Researcher: The target is L-dopachrome isomerase from Selaginella moellendorffii: MPTLNISTNVPLDGVSTSDILKDASRTVARVLGKPESYVMIIINGAVPISFGGSEEPAAYGELVSIGAISPDSNKKLSKAIAELLQSKLAVPPNRFYIKFYDVKGSNFGWNGSTF

The starting antibody Fv, numbered sequentially along each chain, is: VH: QVQLQETGGGLVQPGGSMKISCVTSGFDFSKSFMSWVRQSPGKGLEWVAEIVKLTSEITTYYAPSVKGRFTVSRDDSQNMVYLQMNNLRAEDTGIYYCAQLNSKIIVFDYWGQGTTVTVSS VL: DIVLTQTPLTLPVSPGQRATISCRASQSLSDGFGLFLNWYQQKPGQPPKLLVHAASKLESGVPARFSGSGSGTDFTLTIHPVEPEDFATYYCQQFYKNRITFGGGTKLEIK

Structure prediction before any mutation:
Amino acid sequence: MPTLNISTNVPLDGVSTSDILKDASRTVARVLGKPESYVMIIINGAVPISFGGSEEPAAYGELVSIGAISPDSNKKLSKAIAELLQSKLAVPPNRFYIKFYDVKGSNFGWNGSTF
Amino acid sequence: QVQLQETGGGLVQPGGSMKISCVTSGFDFSKSFMSWVRQSPGKGLEWVAEIVKLTSEITTYYAPSVKGRFTVSRDDSQNMVYLQMNNLRAEDTGIYYCAQLNSKIIVFDYWGQGTTVTVSS
Amino acid sequence: DIVLTQTPLTLPVSPGQRATISCRASQSLSDGFGLFLNWYQQKPGQPPKLLVHAASKLESGVPARFSGSGSGTDFTLTIHPVEPEDFATYYCQQFYKNRITFGGGTKLEIK
């Protein structure tokens, strides 16, 4: 049920996306205090992005969760995901936005139903 | 075969220091969440510390009862976890287990046999 | 931290009877999706062994005479029928909000 969706203009050809997915999944799970088996990570590469009028490496992320969203967890996740994207994709932290959504279980579908 | 073996326990005076170790084998240590859990007759099981390498950084977590006094560390080249315990108190007495946290469902799947730490005058 | 209170502290039973062990949490252990409570068995001189995760899901190799149930703040582990090898101490464990805590334990003893 926590879902992190990342879009970047960096091409993913020749990048170990498996490593990015694994590291992101463990990080989201640990910071939110939820089992990793609940976590979905999506990464989209080679997406056209302009930030500040520049097409230099950039990224945008969205994290959706039923609870566990707080100012403290948001700061930790913003930092941790920025570090991951910098180390794996060379996206500078100052060219990365992430938004956090705290949703009700009734607004989140899974297994043919809602939570 | 997953194996965990703690060493380094013994007798120490209050206010003293001790370092205990855990050697591991049979799993991907570099991606694993490793924990120290202690047990005493009066308090039962108590989670003490956790260490994991998230992304490229080492991340650590501590129980409030040990924060500032204990330091957990790891050596991925040797598959070792350490617990440096400073300013020890009588209430730190117990059996210290090294345990692997299964982050998929947040359970302790594998435990060592434990090493005994006794803090006594 | 979330406090887990186990009752009873000691539970004398005869083999063949039903044992019911309670774990009460100081806060709800559910986010509407998952139940963040596990059960362990510990025999003298051994580390704990996982029996149940997510309140009710038996681990592989755990006999069907064990069952877990509950939600919110109230959880139970039931053993029926109790066998001689089941005399041990049982612990509940929670993991809500990044802080793992254990219950105080329930010692299942022969009556």

Modeller: All structures and outcomes here are predictions from a model, and real binding may differ.

Researcher: Would H:Lys53Arg/L:Leu35Asn be a step backward from the starting design, our reference?

Modeller: No, the prediction is more like standing still. In heavy-chain loop CDR-H2, arginine keeps lysine's backbone hydrogen bond to the target's Arg26. In light-chain CDR-L1, asparagine gives up only a glancing touch on the target's Tyr38.

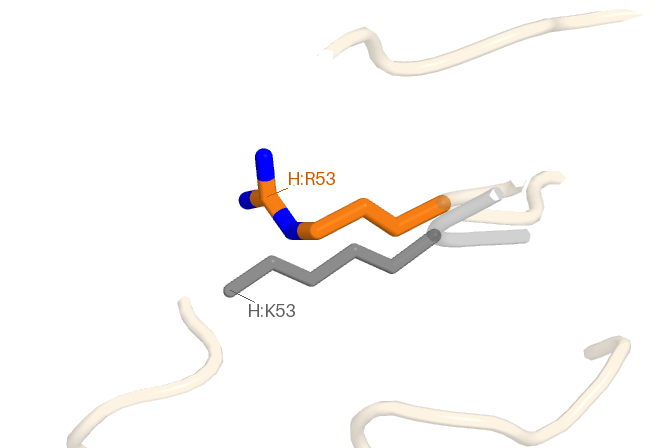
H:Lys53Arg, with no target residue near enough to draw; close-ups show old side chains gray, new ones orange and target residues blue. Here and below, any dashes link polar atoms that lie close in one sampled model; the description keeps to bonds found in a majority of the models.

Researcher: How would binding shift with H:Glu57Asn/H:Lys104Gln?

Modeller: It is not expected to shift. H:Asn57 replaces a like-charge encounter with the target's Glu83 by a hydrogen bond. In CDR-H3, H:Gln104 trades packing and a salt bridge with Glu36 for a hydrogen bond, keeping the backbone bonds to Ser37. Gain and loss may cancel.

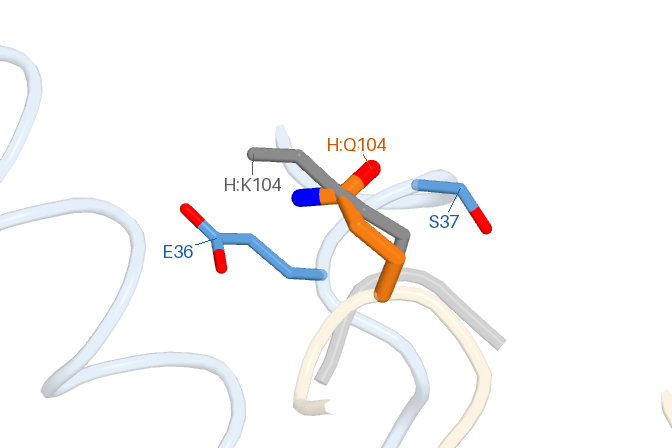
H:Lys104Gln beside target Glu36 and Ser37.

Researcher: Is H:Ser103Thr/L:Gly32Phe a poorer binder than the reference?

Modeller: Yes, far poorer in the prediction, with no reliable pose. H:Ser103 normally hydrogen-bonds twice to the target's Glu36, while L:Gly32 in CDR-L1 brushes Phe115. Either larger residue could crowd the interface, but the pair doesn't reveal which.

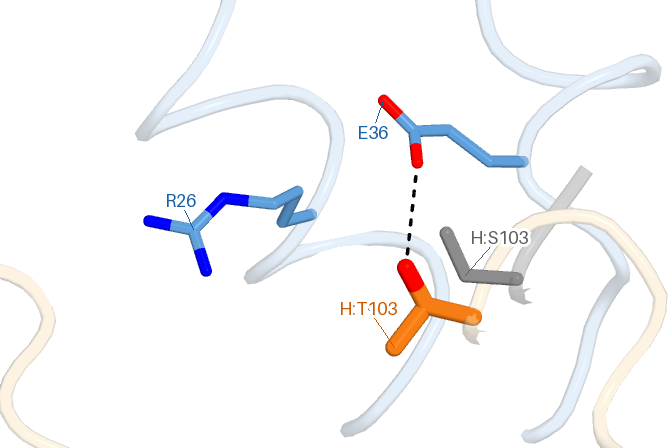
H:Ser103Thr with target Arg26 and Glu36.

Researcher: Does H:Glu50Asn give the target a stronger partner?

Modeller: No, a much weaker one is predicted, and the model cannot place it confidently. H:Glu50 in CDR-H2 lies against the target's helical Arg30 and forms a salt bridge with it. Shorter, neutral asparagine cannot make that bridge, which suggests the charge pair anchors the complex.

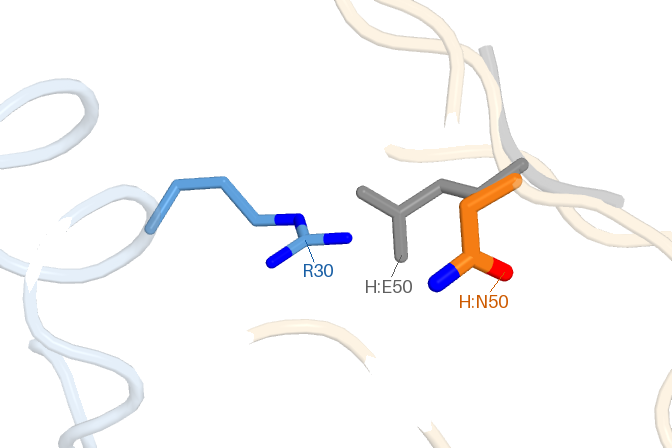
H:Glu50Asn laid onto the reference pose, with target Arg30.

Researcher: Where does H:Ile106Leu land relative to the reference?

Modeller: On par, as modelled. Both isomers rest against the target's Lys34 and Pro35 from CDR-H3, so either hydrophobic shape seems to serve. A few contacts come and go elsewhere without net effect.

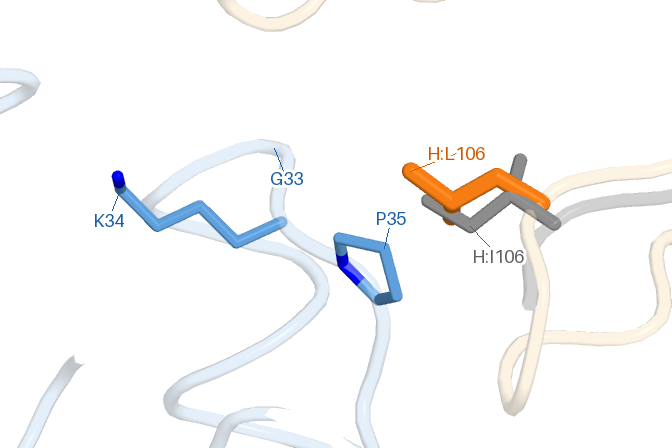
H:Ile106Leu with target Gly33, Lys34 and Pro35.

Researcher: Would H:Lys104Pro be a step backward?

Modeller: Yes, predicted binding worsens sharply, and no dependable pose emerges. Besides pairing with the target's Glu36, the lysine hydrogen-bonds to Ser37 through its backbone. Proline lacks an amide hydrogen and restricts the backbone, so it probably disrupts that arrangement.

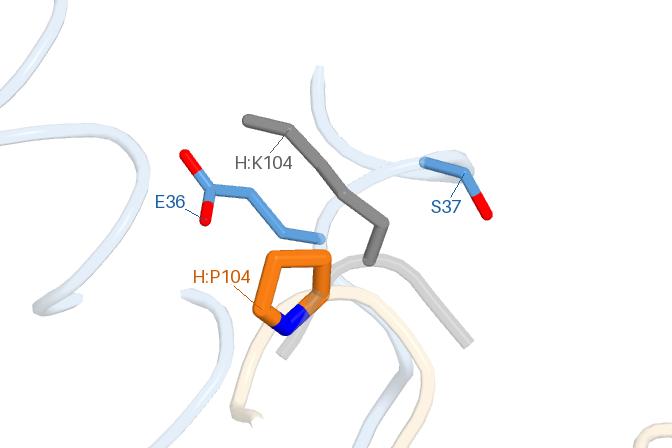
H:Lys104Pro beside target Glu36 and Ser37.

Researcher: How would binding shift with H:Lys104Leu/L:Phe33Trp?

Modeller: The model expects little change. H:Leu104 loses the salt bridge but still lies against the target's Glu36 and bonds to Ser37, hinting that the charge is dispensable. In CDR-L1, tryptophan covers the same target residues as phenylalanine: Met1, Tyr38, Trp110 and Phe115.

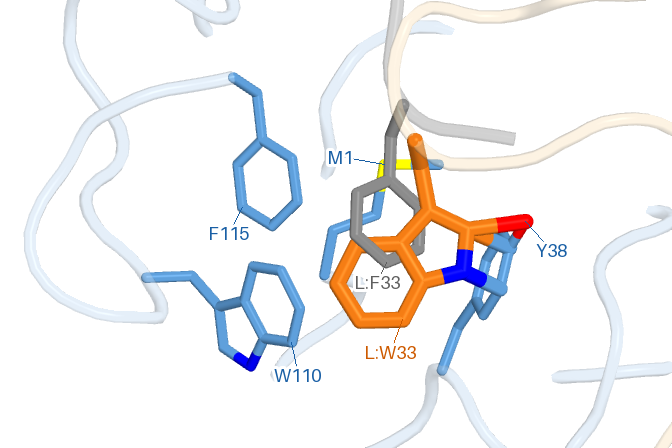
L:Phe33Trp among target Met1, Tyr38, Trp110 and Phe115.

Researcher: Is H:Lys31Ile/H:Val52Gly a poorer binder?

Modeller: Yes, it is predicted to be poorer. In CDR-H1, isoleucine rests on the target's Arg26 but loses lysine's backbone bond to it and the salt bridge with Asp23. H:Val52 only grazes Arg26, yet its neighbours H:Lys53 and H:Leu54 now lose their hold on that residue. Glycine may loosen CDR-H2, though either mutation could be responsible.

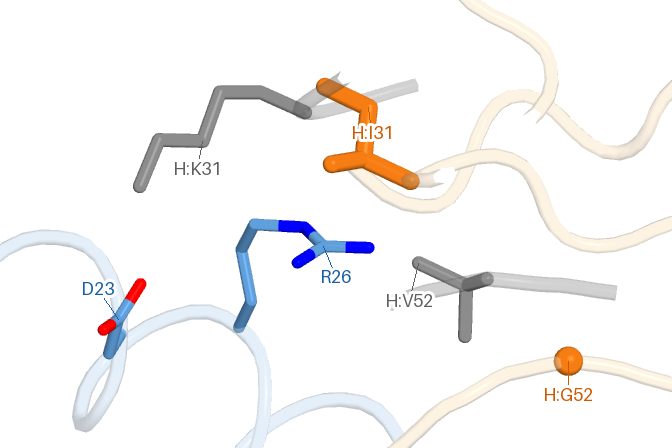
H:Lys31Ile/H:Val52Gly with target Asp23 and Arg26.

Researcher: Does H:Lys104Phe give the target a stronger partner?

Modeller: Yes, a stronger one is predicted, and it becomes the reference. Phenylalanine keeps the backbone bonds to the target's Ser37 and lies against both Glu36 and Ser37, where lysine packs against Glu36 alone. The broad ring apparently more than repays the lost salt bridge.

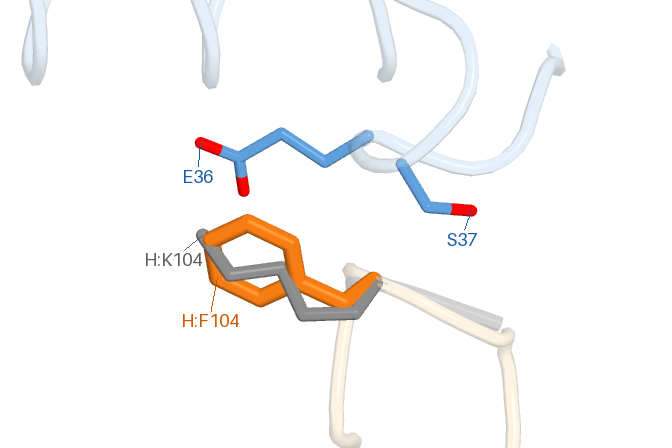
H:Lys104Phe beside target Glu36 and Ser37.

Researcher: Where does H:Thr55Ser/L:Phe33Asp land?

Modeller: Below the reference, in the prediction. In CDR-H2, serine gives up threonine's packing against the target's Leu84. L:Asp33 still meets Tyr38 and Phe115, adding a salt bridge with Lys34 and a bond to Met1's backbone. Lost nonpolar surface at either site may outweigh those additions.

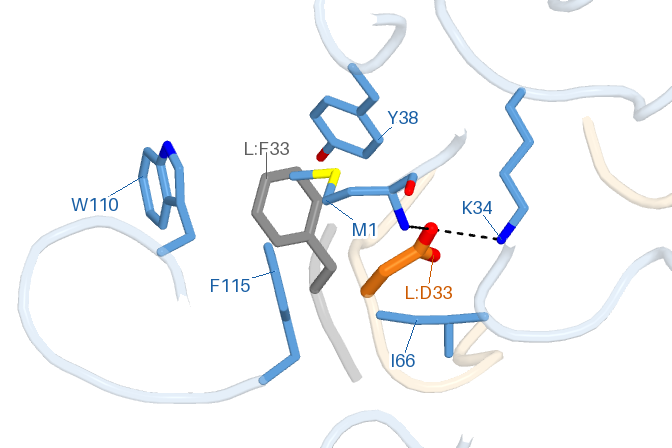
L:Phe33Asp with target Met1, Lys34, Tyr38, Ile66, Trp110 and Phe115.

Researcher: Would H:Thr55Ile/L:Gly32Asn be a step backward?

Modeller: No, it is a predicted step forward and the new reference. Where threonine meets only the target's Leu84, isoleucine also reaches Asp23, Thr27, Ala80 and Glu83, seemingly filling space between helices. L:Asn32 settles against Phe115 and bonds to its backbone, where glycine has no steady contact. Either or both could supply the gain.

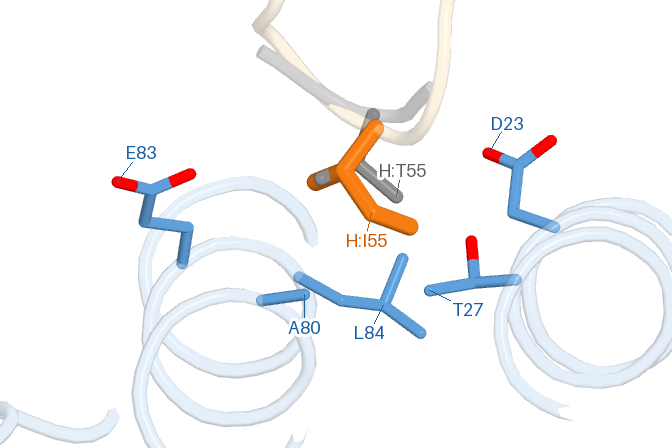
H:Thr55Ile among target Asp23, Thr27, Ala80, Glu83 and Leu84.

Researcher: How would binding shift with H:Phe33Leu/H:Phe104Arg?

Modeller: It is expected to weaken greatly. In CDR-H1, H:Phe33 spans the target's Arg26 and Arg30, while leucine reaches only Arg26. H:Arg104 keeps its Ser37 contacts but leaves Glu36, forming no salt bridge despite the opposite charge. Both sites lose packing, so the blame cannot be assigned.

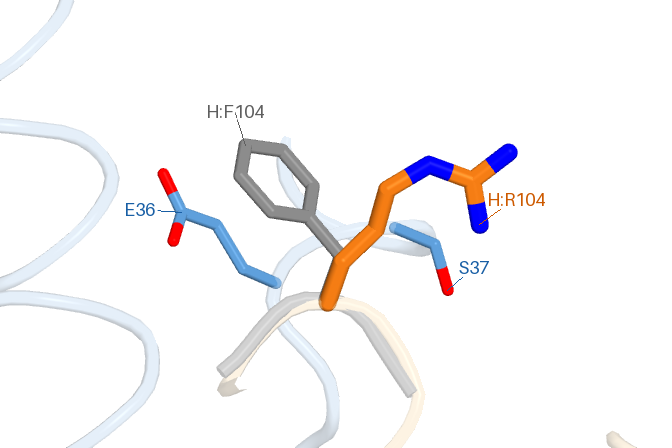
H:Phe104Arg beside target Glu36 and Ser37.

Researcher: Is H:Phe104Ser/L:Phe95Leu a poorer binder?

Modeller: Yes, much poorer as computed. H:Ser104 retains the backbone bonds but none of the ring's packing on the target's Glu36 and Ser37. In CDR-L3, leucine loses phenylalanine's contact with Pro35. Uncovering this stretch at two points plausibly explains the drop.

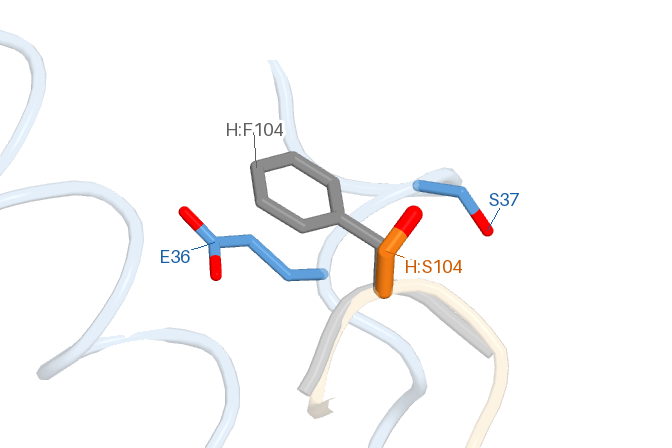
H:Phe104Ser beside target Glu36 and Ser37.

Researcher: Does L:Phe33Lys/L:Gly34Ile give the target a stronger partner?

Modeller: Yes, the model predicts a stronger one, which becomes the reference. L:Lys33 stays against the target's Phe115 and bonds to Thr114's backbone, leaving Met1 and Tyr38. L:Ile34 takes over those two, where glycine only skims Tyr38. The pair appears to share out the ring's job while adding a hydrogen bond.

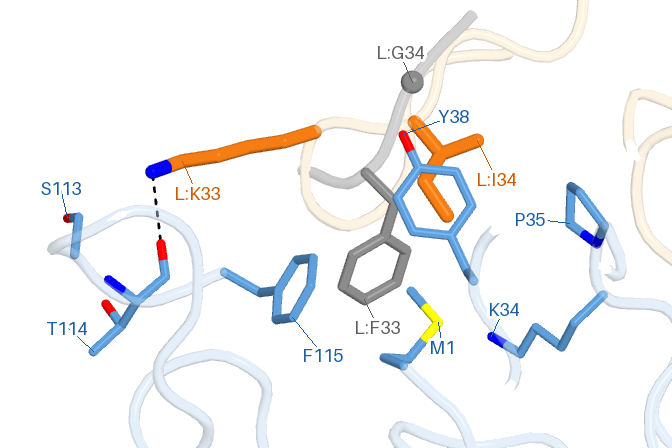
L:Phe33Lys/L:Gly34Ile with target Met1, Lys34, Pro35, Tyr38, Ser113, Thr114 and Phe115.

Researcher: Where does H:Phe33Thr/L:Phe36Tyr land?

Modeller: On par, by prediction. Threonine loses the ring's contacts with the target's Arg26 and Arg30, and H:Lys31 loses its bridge to Asp23. In CDR-L1, tyrosine only brushes Gly33, Lys34 and Pro35, where phenylalanine brushes Pro35. The contacts don't explain why the mutant holds level.

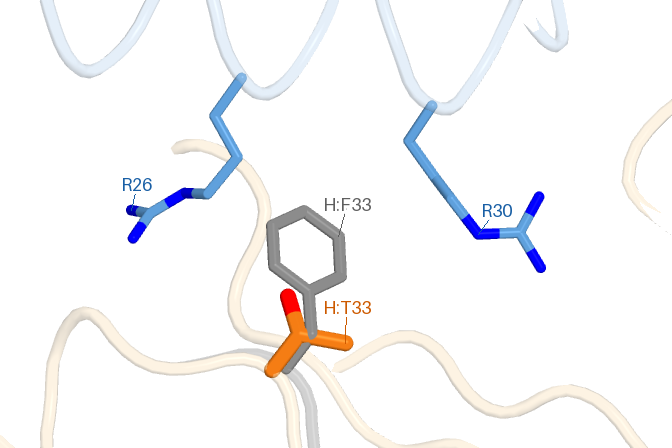
H:Phe33Thr with target Arg26 and Arg30.

Researcher: Would H:Lys31Tyr be a step backward?

Modeller: No, predicted binding stands still. Tyrosine gives up the salt bridge with the target's Asp23 but keeps the packing and backbone bond to Arg26. It also reaches Lys22 and removes a positive charge near Arg26, which may compensate.

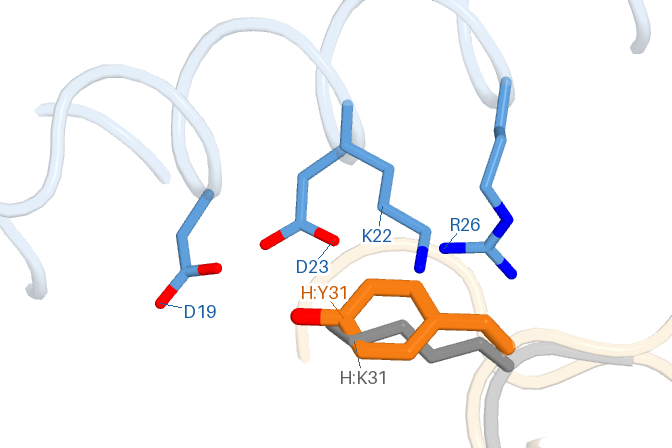
H:Lys31Tyr with target Asp19, Lys22, Asp23 and Arg26.

Researcher: How would binding shift with H:Phe33His?

Modeller: It is expected to weaken. Histidine still lies against the target's Arg26 and Arg30, but hydrogen bonds from H:Lys31 to Arg26 and from L:Asn98 to Arg30's backbone disappear. It may unsettle its neighbours; since the threonine mutant holds level, losing phenylalanine is not a sufficient explanation.

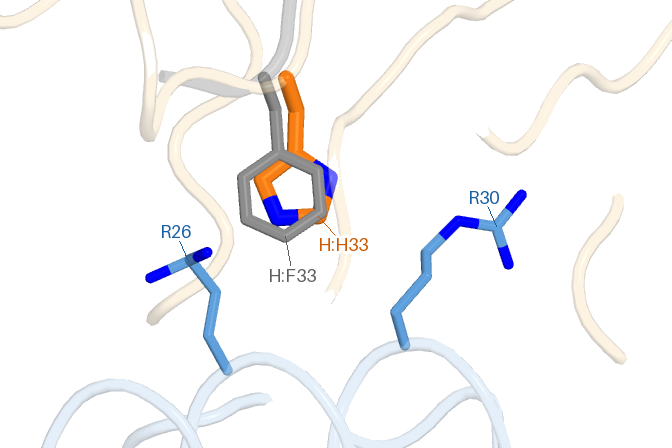
H:Phe33His with target Arg26 and Arg30.

Researcher: Which design comes out best overall?

Modeller: The one carrying H:Thr55Ile/H:Lys104Phe/L:Gly32Asn/L:Phe33Lys/L:Gly34Ile. It is predicted to bind far better than the start, with a confidently modelled interface.

Its sequence is: VH: QVQLQETGGGLVQPGGSMKISCVTSGFDFSKSFMSWVRQSPGKGLEWVAEIVKLISEITTYYAPSVKGRFTVSRDDSQNMVYLQMNNLRAEDTGIYYCAQLNSFIIVFDYWGQGTTVTVSS VL: DIVLTQTPLTLPVSPGQRATISCRASQSLSDNKILFLNWYQQKPGQPPKLLVHAASKLESGVPARFSGSGSGTDFTLTIHPVEPEDFATYYCQQFYKNRITFGGGTKLEIK

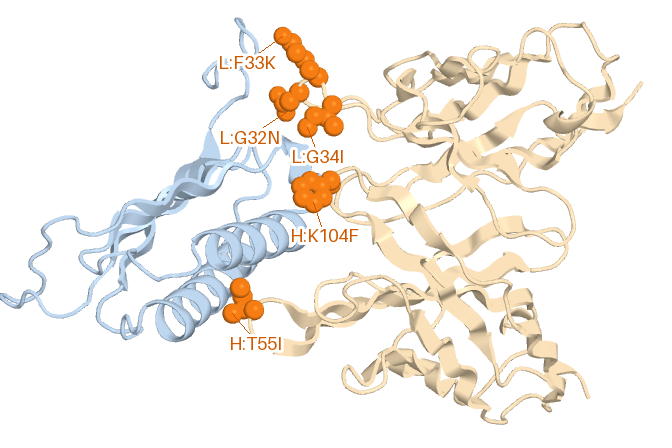
The final complex, with the target pale blue, the binder pale orange and side chains that differ from the start as orange spheres.

Researcher: What does this target want from a binder?

Modeller: The predictions favor an acidic H:Glu50 facing the target's Arg30, which H:Phe33, H:Leu54, H:Tyr61 and L:Asn98 also contact. At Glu36 and Ser37, they favor the hydrogen bonds of H:Ser103 and an aromatic ring at H:104, with its backbone free to bond. Pro35 is covered by hydrophobic side chains, L:Phe95 and either isoleucine or leucine at H:106.

On evidence from paired mutations, they also favor hydrophobic bulk at H:55 against the target's Ala80 and Leu84 and at L:34 against Met1 and Tyr38, with polar L:Asn32 and L:Lys33 at the target's C-terminal end.

They argue against asparagine at H:50, proline at H:104 and histidine at H:33, and, less certainly, against shrinking H:104 or L:95 or putting glycine at H:52. Extra salt bridges are no guarantee: apart from the one to Arg30, close packing and preserved backbone bonds appear to count for more.